# Nanobody substitutions against a DUF1877 domain-containing protein from Micromonosporaceae

Target: MAVGVLLRRVTPAEVSRGIGHLEEGFEATMDDDVFEAQAADGILCSLGRDWLFVQLALTGELHDGGGPEDLVVFGGQMLGQVGPTDRDVVIVLPPDGVAAAAEYLRGVDPTASLSRHRAALAGRTGGLLPDTFLAGIKDYLESLRRFYAAAAEAGDAVAKRTYS

Starting nanobody: QVQLVESGGGLVQAGDSLRLACAASGIIFSISAIGWFRQAPGKEREYIARIIPLLDLTYYADSVKGRYTISRDNAKNTAYLQMNSLKPEDTANYYCAARNKVLDSTDPEEYDYWGQGTQVTVSS

Predicted structure:
């Protein structure tokens, strides 16, 4: 069963308060007004189940190559299970990883990345890559660039919450 | 603390099957990436199979593809490596390894936790 992913900026102090505090922050975003406000403020970035296409657009692989490009979606340490299933997990990327991801994203050209990894993307869509699909991935990449840049500027960590 | 314990190794004849187990404790087993590696005498550790539970993905090295199957039992916190059609060149010490990250790696240096190994010897 595929998972969805939410990313949220958190301070080092919030991380130190532990996984329960981090989960409370994600649970608050179940309120649409909170979600929209935090997304508008650059605190929250939602990839949903499209994280797969974002990962492939950036790296061409679902494999950790050890570089900063693999920090963006799933980089960080798994802290533990938080929800009703074993697919409800919190991951934390500390500030130095956030800075590395932000620097990497600063240099990304979304059009070039999509062109470079076109075959990997097509392999997951049965060969269909409509312009609206590609535009959607570009929008995710631009949102991630802004999100990570703001997080890095603030010295924040990034918490990531998977859900089924 | 994290512990990984391999079992199921032994002496078998070419063409036989064996099933290795890797019992895990101290990790979130249901989501931790697990890899199997082997090391023959005088050789470097070789990646042979890995599983990314969160993504329901499995991968195999070409040398074992079609003969080996990795699986898991979350209730027992145990990963398995089913090895069929064994050959003398499969003789090695077999290790399981885990990392506290979603994505896997073929590089042994990227795994945080290792078992002590279980010996598999395949006679001709």
């Amino acid at each position: 069963m595929a998972v969805g992913v939410l990313l949220r900026r958190v301070t080092p102090a919030e991380v130190s308060r532990g996984i329960g505090h981090l989960e409370e922050g994600f649970e608050a975003t179940m309120d649409d007004d909170v979600f929209e406000a935090q997304a508008a403020d650059g605190i929250l970035c939602s990839l949903g189940r499209d994280w797969l296409f974002v990962q492939l657009a950036l790296t061409g692989e679902l494999h950790d190559g050890g570089g900063p490009e693999d920090l963006v979606v799933f980089g960080g340490q798994m802290l533990g299970q938080v929800g009703p299933t074993d697919r409800d997990v919190v991951i934390v990327l500390p500030p130095d990883g956030v800075a590395a991801a932000a620097e990497y994203l600063r240099g990304v050209d979304p059009t070039a990345s999509l062109s470079r990894h076109r075959a990997a993307l097509a392999g997951r869509t049965g060969g269909l890559l409509p312009d609206t699909f590609l535009a959607g991935i570009k929008d995710y990449l631009e949102s991630l660039r802004r999100f990570y840049a703001a997080a890095a500027e603030a010295g924040d960590a990034v918490a990531k919450r998977t859900y089924s | 603390q994290v512990q990984l314990v391999e079992s199921g190794g032994g002496l078998v004849q070419a063409g036989d099957s064996l099933r290795l187990a890797c019992a895990a404790s101290g990790i979130i087993f249901s989501i931790s990436a697990i890899g199997w590696f082997r090391q023959a005498p005088g050789k470097e550790r070789e990646y042979i199979a890995r599983i990314i539970p969160l993504l329901d993905l499995t991968y195999y090295a070409d040398s074992v593809k079609g003969r080996y199957t990795i699986s898991r039992d979350n209730a027992k916190n145990t990963a398995y490596l089913q090895m069929n059609s064994l050959k003398p060149e499969d003789t090695a010490n077999y290790y399981c390894a885990a990392r506290n990250k979603v994505l896997d790696s073929t590089d042994p240096e990227e795994y945080d936790y290792w078992g002590q190994g279980t010996q598999v010897t395949v006679s001709s």

All structures and binding effects here are computed predictions rather than experimental measurements.

## Arg50His

Problem: Nanobody Arg50 (CDR2, numbered sequentially) grazes target His63. How does histidine compare with the baseline, the best design so far?

Solution: It is predicted to be neutral. His50 also grazes His63, so little appears to be at stake.

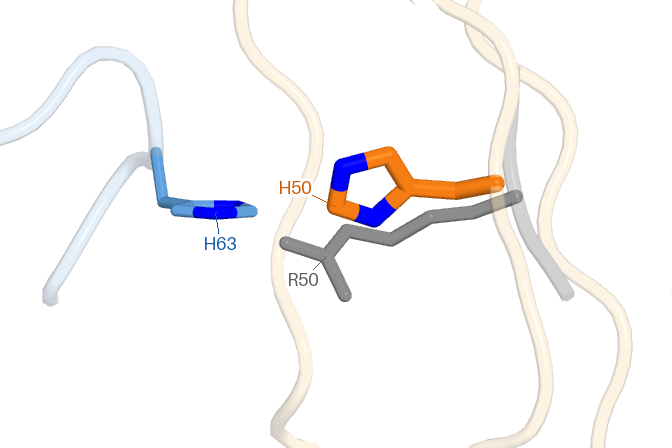
Arg50His beside target His63, with the old side chain gray, the new one orange and target residues blue. Throughout, dashed lines are the polar contacts of just the one model drawn; the text counts only contacts that most of the models share.

## Ile28Thr, Arg50Lys, Asn100Glu

Problem: Ile28 (CDR1) brushes target Leu79 and Gly80, Arg50 grazes His63, and Asn100 (CDR3) hydrogen-bonds to Gln77 and the Met78 backbone. What does replacing them do?

Solution: The candidate scores below the baseline. Lys50 hydrogen-bonds to target His63, but Thr28 loses contact and Glu100 only skims Met78. Losing Asn100's bonds may outweigh the gain.

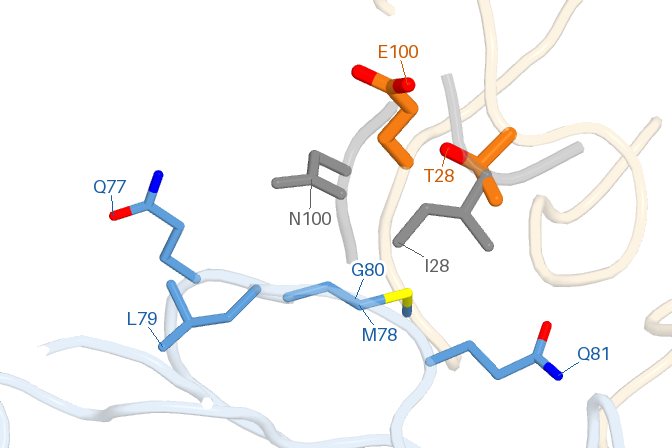
Asn100Glu and Ile28Thr with target residues Gln77 through Gln81.

## Ile52Leu, Arg99Tyr, Asn100Ser

Problem: Ile52 (CDR2) brushes target Leu62. In CDR3, Arg99 forms a salt bridge with target Asp64, and Asn100 bonds to Gln77 and Met78. How do these substitutions fare?

Solution: They are predicted to be strongly deleterious, and no reliable binding geometry emerges. Tyrosine cannot form the salt bridge, though no single substitution can be blamed.

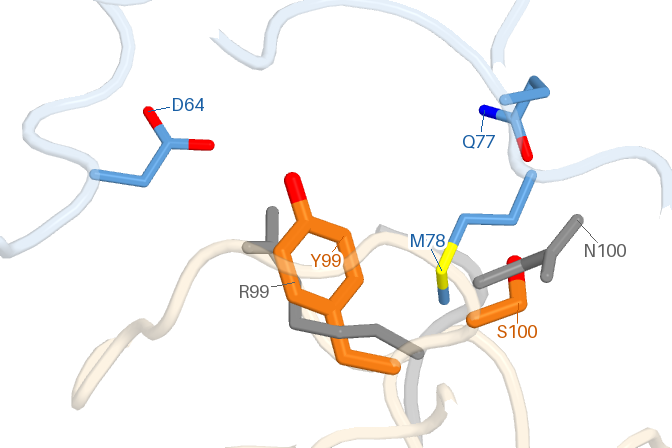
Asn100Ser and Arg99Tyr overlaid on the baseline's pose, with target Asp64, Gln77 and Met78.

## Ile28Lys, Leu57Phe, Asp104Tyr

Problem: Ile28 brushes target Leu79 and Gly80, Leu57 (CDR2) skims Leu62, and Asp104 (CDR3) shares a backbone hydrogen bond with Asp64. Do larger residues help?

Solution: The candidate scores far below the baseline. Lys28 hydrogen-bonds to target Gln81, Phe57 skims Leu62 and Arg124, and Tyr104 rests against His63 while keeping the backbone bond. These contacts do not explain the drop.

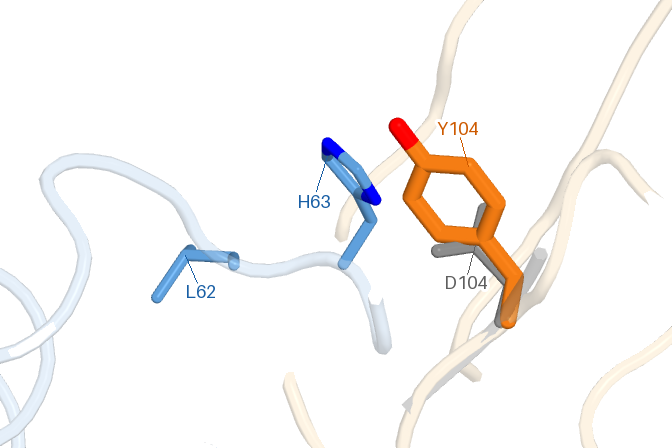
Asp104Tyr beside target Leu62 and His63.

## Ile28Thr, Pro53Ile, Leu103Ile

Problem: Ile28 lies at the interface's edge, Pro53 (CDR2) makes a backbone hydrogen bond to target Arg87, and Leu103 (CDR3) nestles against His63, Asp64 and Phe74. What follows from changing them?

Solution: Much weaker binding is predicted, with an uncertain placement. Altered loop shape or a poorer fit at 103 could be responsible.

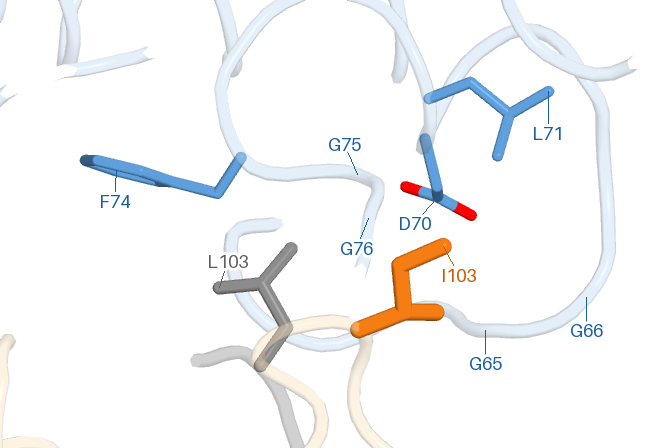
Leu103Ile with nearby target residues, including Asp70, Leu71 and Phe74.

## Leu103Asn

Problem: Can asparagine take over Leu103's contacts with target His63, Asp64 and Phe74?

Solution: This substitution is expected to hurt badly, leaving no dependable model of the complex. Asparagine is similar in size but polar, so the site probably needs leucine's nonpolar surface.

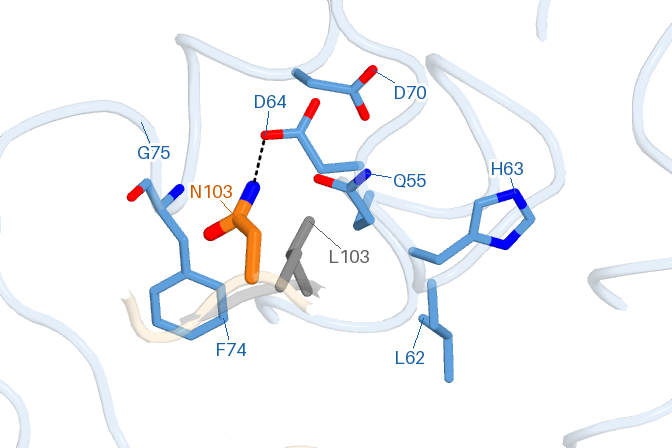
Leu103Asn with surrounding target residues, including His63, Asp64 and Phe74.

## Ile31Lys

Problem: Ile31 (CDR1) lies against target Met78 and Val89. What does a long, charged side chain do here?

Solution: The candidate scores far above the baseline and replaces it. Lys31 hydrogen-bonds to target Gln81 and contacts Asp86 and Val89, probably suiting this partly polar patch. Nanobody Arg50, Leu55 and Tyr59 also gain contacts.

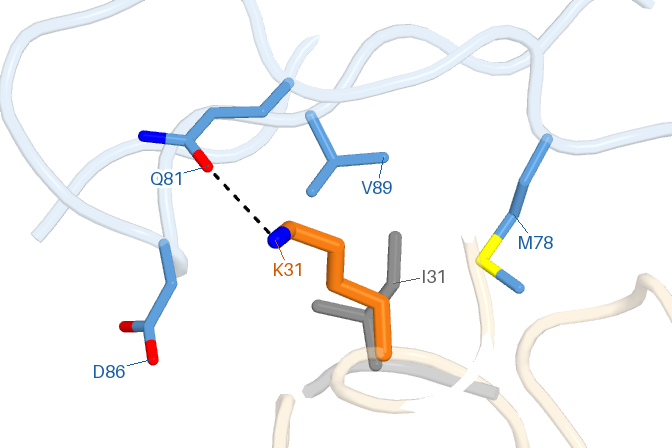
Ile31Lys with target Met78, Gln81, Asp86 and Val89.

## Asp104Leu

Problem: Asp104 now hydrogen-bonds to and rests against target His63, besides bonding to Asp64's backbone. How does leucine compare?

Solution: The candidate is predicted to bind far more weakly. Leu104 keeps only the backbone bond, and nanobody Arg50 and Asn100 each lose a hydrogen bond. Aspartate's polar end likely helps organize this region.

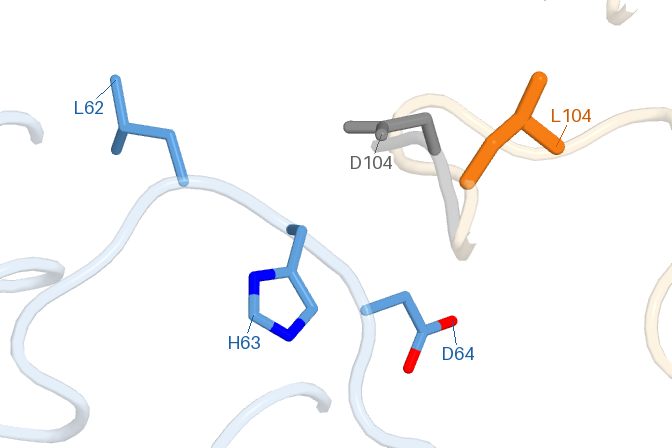
Asp104Leu with target Leu62, His63 and Asp64.

## Tyr59Trp

Problem: Tyr59 (CDR2) leans on target His63. What does a larger ring do?

Solution: Tighter binding is predicted, and Trp59 joins the baseline. It contacts the same histidine, perhaps covering it more fully.

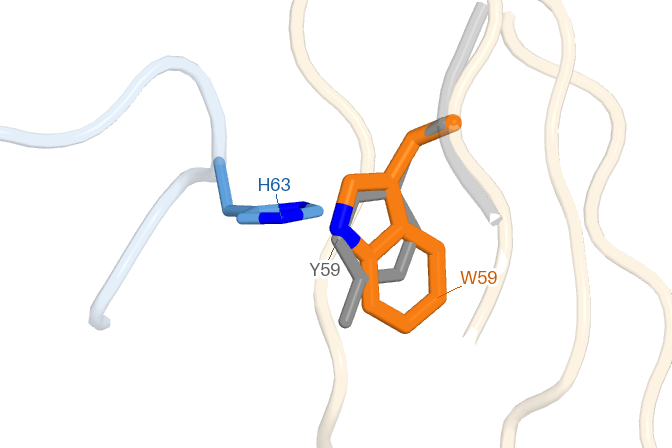
Tyr59Trp beside target His63.

## Asp104Tyr

Problem: Asp104 still bonds to target His63 and Asp64. What does tyrosine do alone?

Solution: It is predicted to be strongly deleterious, with no trustworthy pose. Since leucine also fares poorly, the site seems to prefer a small acidic side chain.

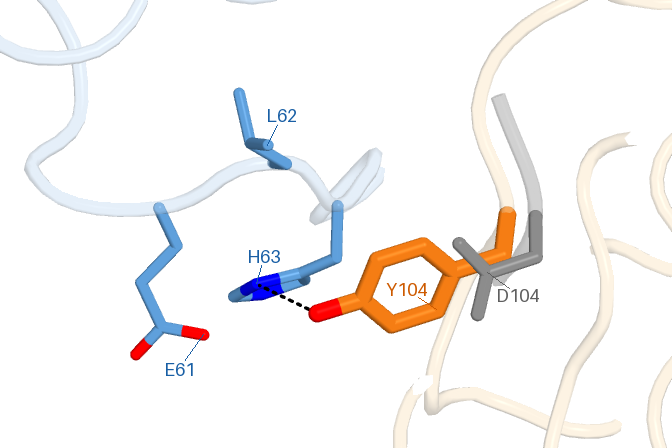
Asp104Tyr with target Glu61, Leu62 and His63.

## Lys31Ile, Ser32Tyr, Pro53Arg

Problem: Lys31 hydrogen-bonds to target Gln81, Ser32 (CDR1) brushes Met78, and Pro53 now only grazes Arg87. How does this combination fare?

Solution: It scores above the baseline, and all three substitutions carry forward. Ile31 meets target Gly80, Asp86 and Val89, while Tyr32 makes no lasting contact. Arg53 forms a salt bridge with target Asp86 and a backbone hydrogen bond to Arg87, despite the latter's like charge. That bridge plausibly contributes, but its effect is not isolated.

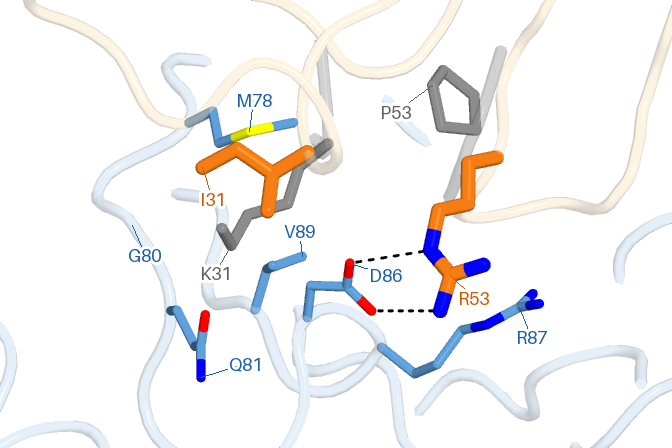
Lys31Ile and Pro53Arg with target Met78, Gly80, Gln81, Asp86, Arg87 and Val89.

## Thr106Asn

Problem: Thr106 (CDR3) skims target His63. Does asparagine change anything?

Solution: The candidate scores level with the baseline, which stays. Asn106 has no persistent target contact, suggesting a peripheral position.

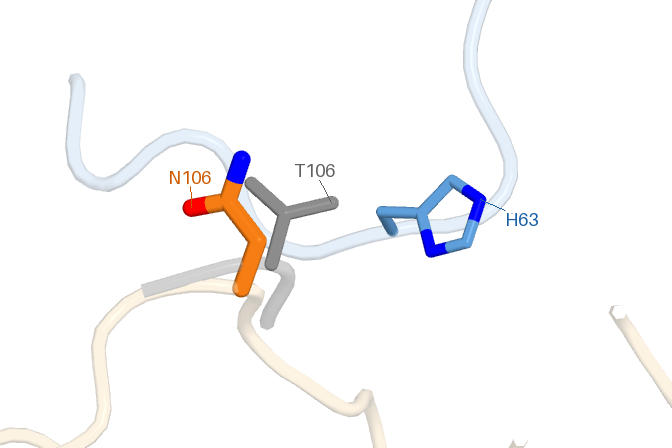
Thr106Asn near target His63.

## Ile31Met, Asp56Ala, Lys101His

Problem: Ile31 contacts target Gly80, Asp86 and Val89. Asp56 (CDR2) forms a salt bridge with target Arg87 and bonds to Met1's backbone, while Lys101 (CDR3) brushes Asp64, Gly76 and Met78. What do the replacements do?

Solution: Together they are expected to hurt. Met31 trades target Asp86 for Met78 and Gln81, and His101 remains marginal. Ala56 loses both polar interactions, a plausible cause.

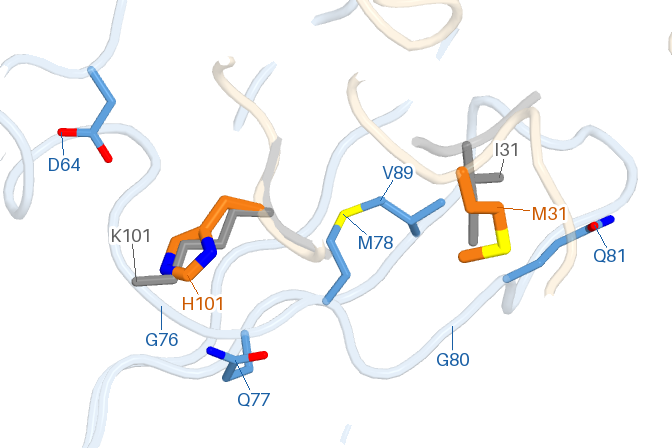
Ile31Met and Lys101His with target residues including Asp64, Met78, Gln81 and Val89.

## Arg50Tyr

Problem: Arg50 now hydrogen-bonds to the backbone of target Leu62. Can tyrosine substitute?

Solution: Weaker binding is predicted. Tyr50 loses touch with the target, and nanobody Ser30 and Arg53 also lose hydrogen bonds. Unlike in the histidine candidate, there is now a bond to forfeit at 50, which may explain the difference.

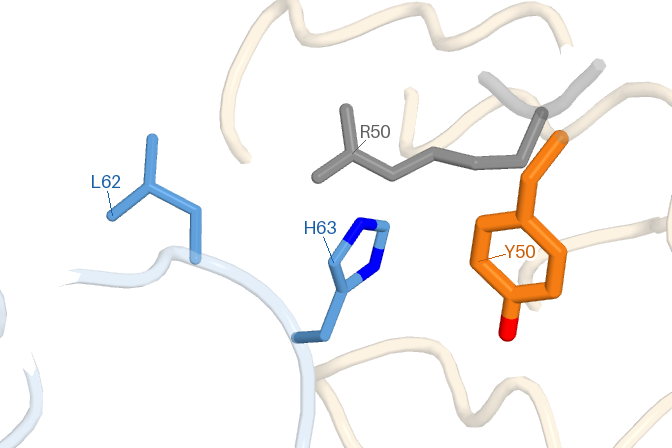
Arg50Tyr with target Leu62 and His63.

## Arg53Leu, Leu55Phe, Trp59Tyr

Problem: In CDR2, Arg53 engages target Asp86 and Arg87, Leu55 sits against Trp51 and Phe74, and Trp59 covers His63. What is the combined effect?

Solution: The candidate scores far below the baseline. Phe55 adds target Val3 and Tyr59 keeps His63, but Leu53 merely brushes Arg87. Losing the salt bridge and reversing the favorable Tyr59Trp probably both matter.

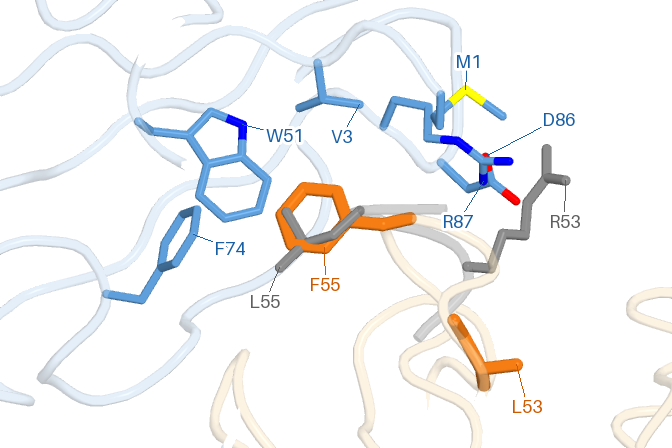
Leu55Phe and Arg53Leu with target Met1, Val3, Trp51, Phe74, Asp86 and Arg87.

## Arg53His, Leu55Asn, Asp56Leu

Problem: Arg53 and Asp56 pair with target Asp86 and Arg87 respectively, and Leu55 contacts Trp51 and Phe74. How do these replacements compare?

Solution: Far weaker binding is predicted. All three new residues make only glancing contacts. Removing both salt bridges along with nonpolar packing likely loosens CDR2.

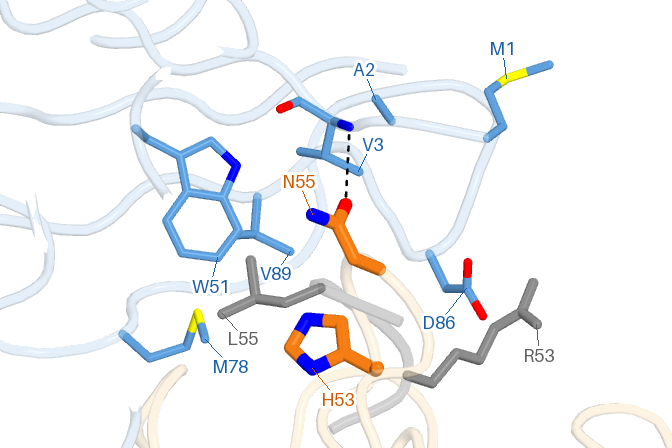
Arg53His and Leu55Asn with target residues including Val3, Trp51, Asp86 and Val89.

## What the predictions favor

The best design carries Ser32Tyr, Pro53Arg and Tyr59Trp, with Ile31 restored. It scores far above the start and has a confidently modelled interface.

Final nanobody: QVQLVESGGGLVQAGDSLRLACAASGIIFSIYAIGWFRQAPGKEREYIARIIRLLDLTWYADSVKGRYTISRDNAKNTAYLQMNSLKPEDTANYYCAARNKVLDSTDPEEYDYWGQGTQVTVSS

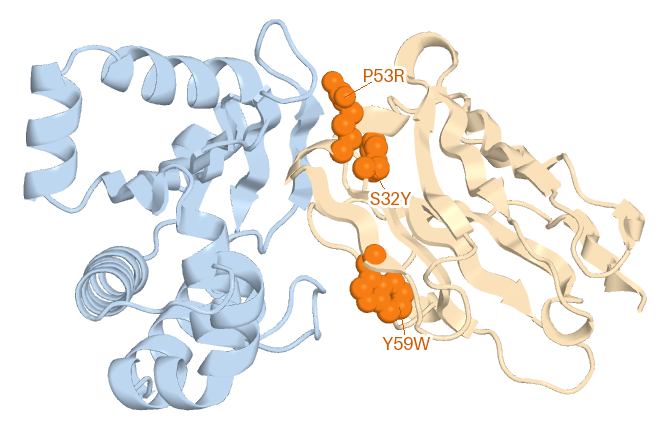
The final complex, with the target pale blue, the nanobody pale orange and side chains that differ from the start as orange spheres.

The predictions favor complementary charges: nanobody Arg53, Asp56 and Arg99 opposite target Asp86, Arg87 and Asp64, although each is tested only in combination. Around target Leu62 and His63, they favor Arg50 as a hydrogen-bond donor, a broad aromatic ring at 59 and a small acid at 104.

Nonpolar nanobody residues supply the packing, with Leu54 against target Val89, Leu55 against Trp51 and Phe74, Val102 against Phe74, Met78 and Ile91, and Leu103 against His63 and Phe74. Position 31 accepts lysine or isoleucine depending on its neighbors, and 106 tolerates asparagine.

The clearest things to avoid are polar asparagine at 103, leucine or tyrosine at 104, and tyrosine at 50. Combinations that remove a salt bridge or replace Asn100 also consistently score below their baselines.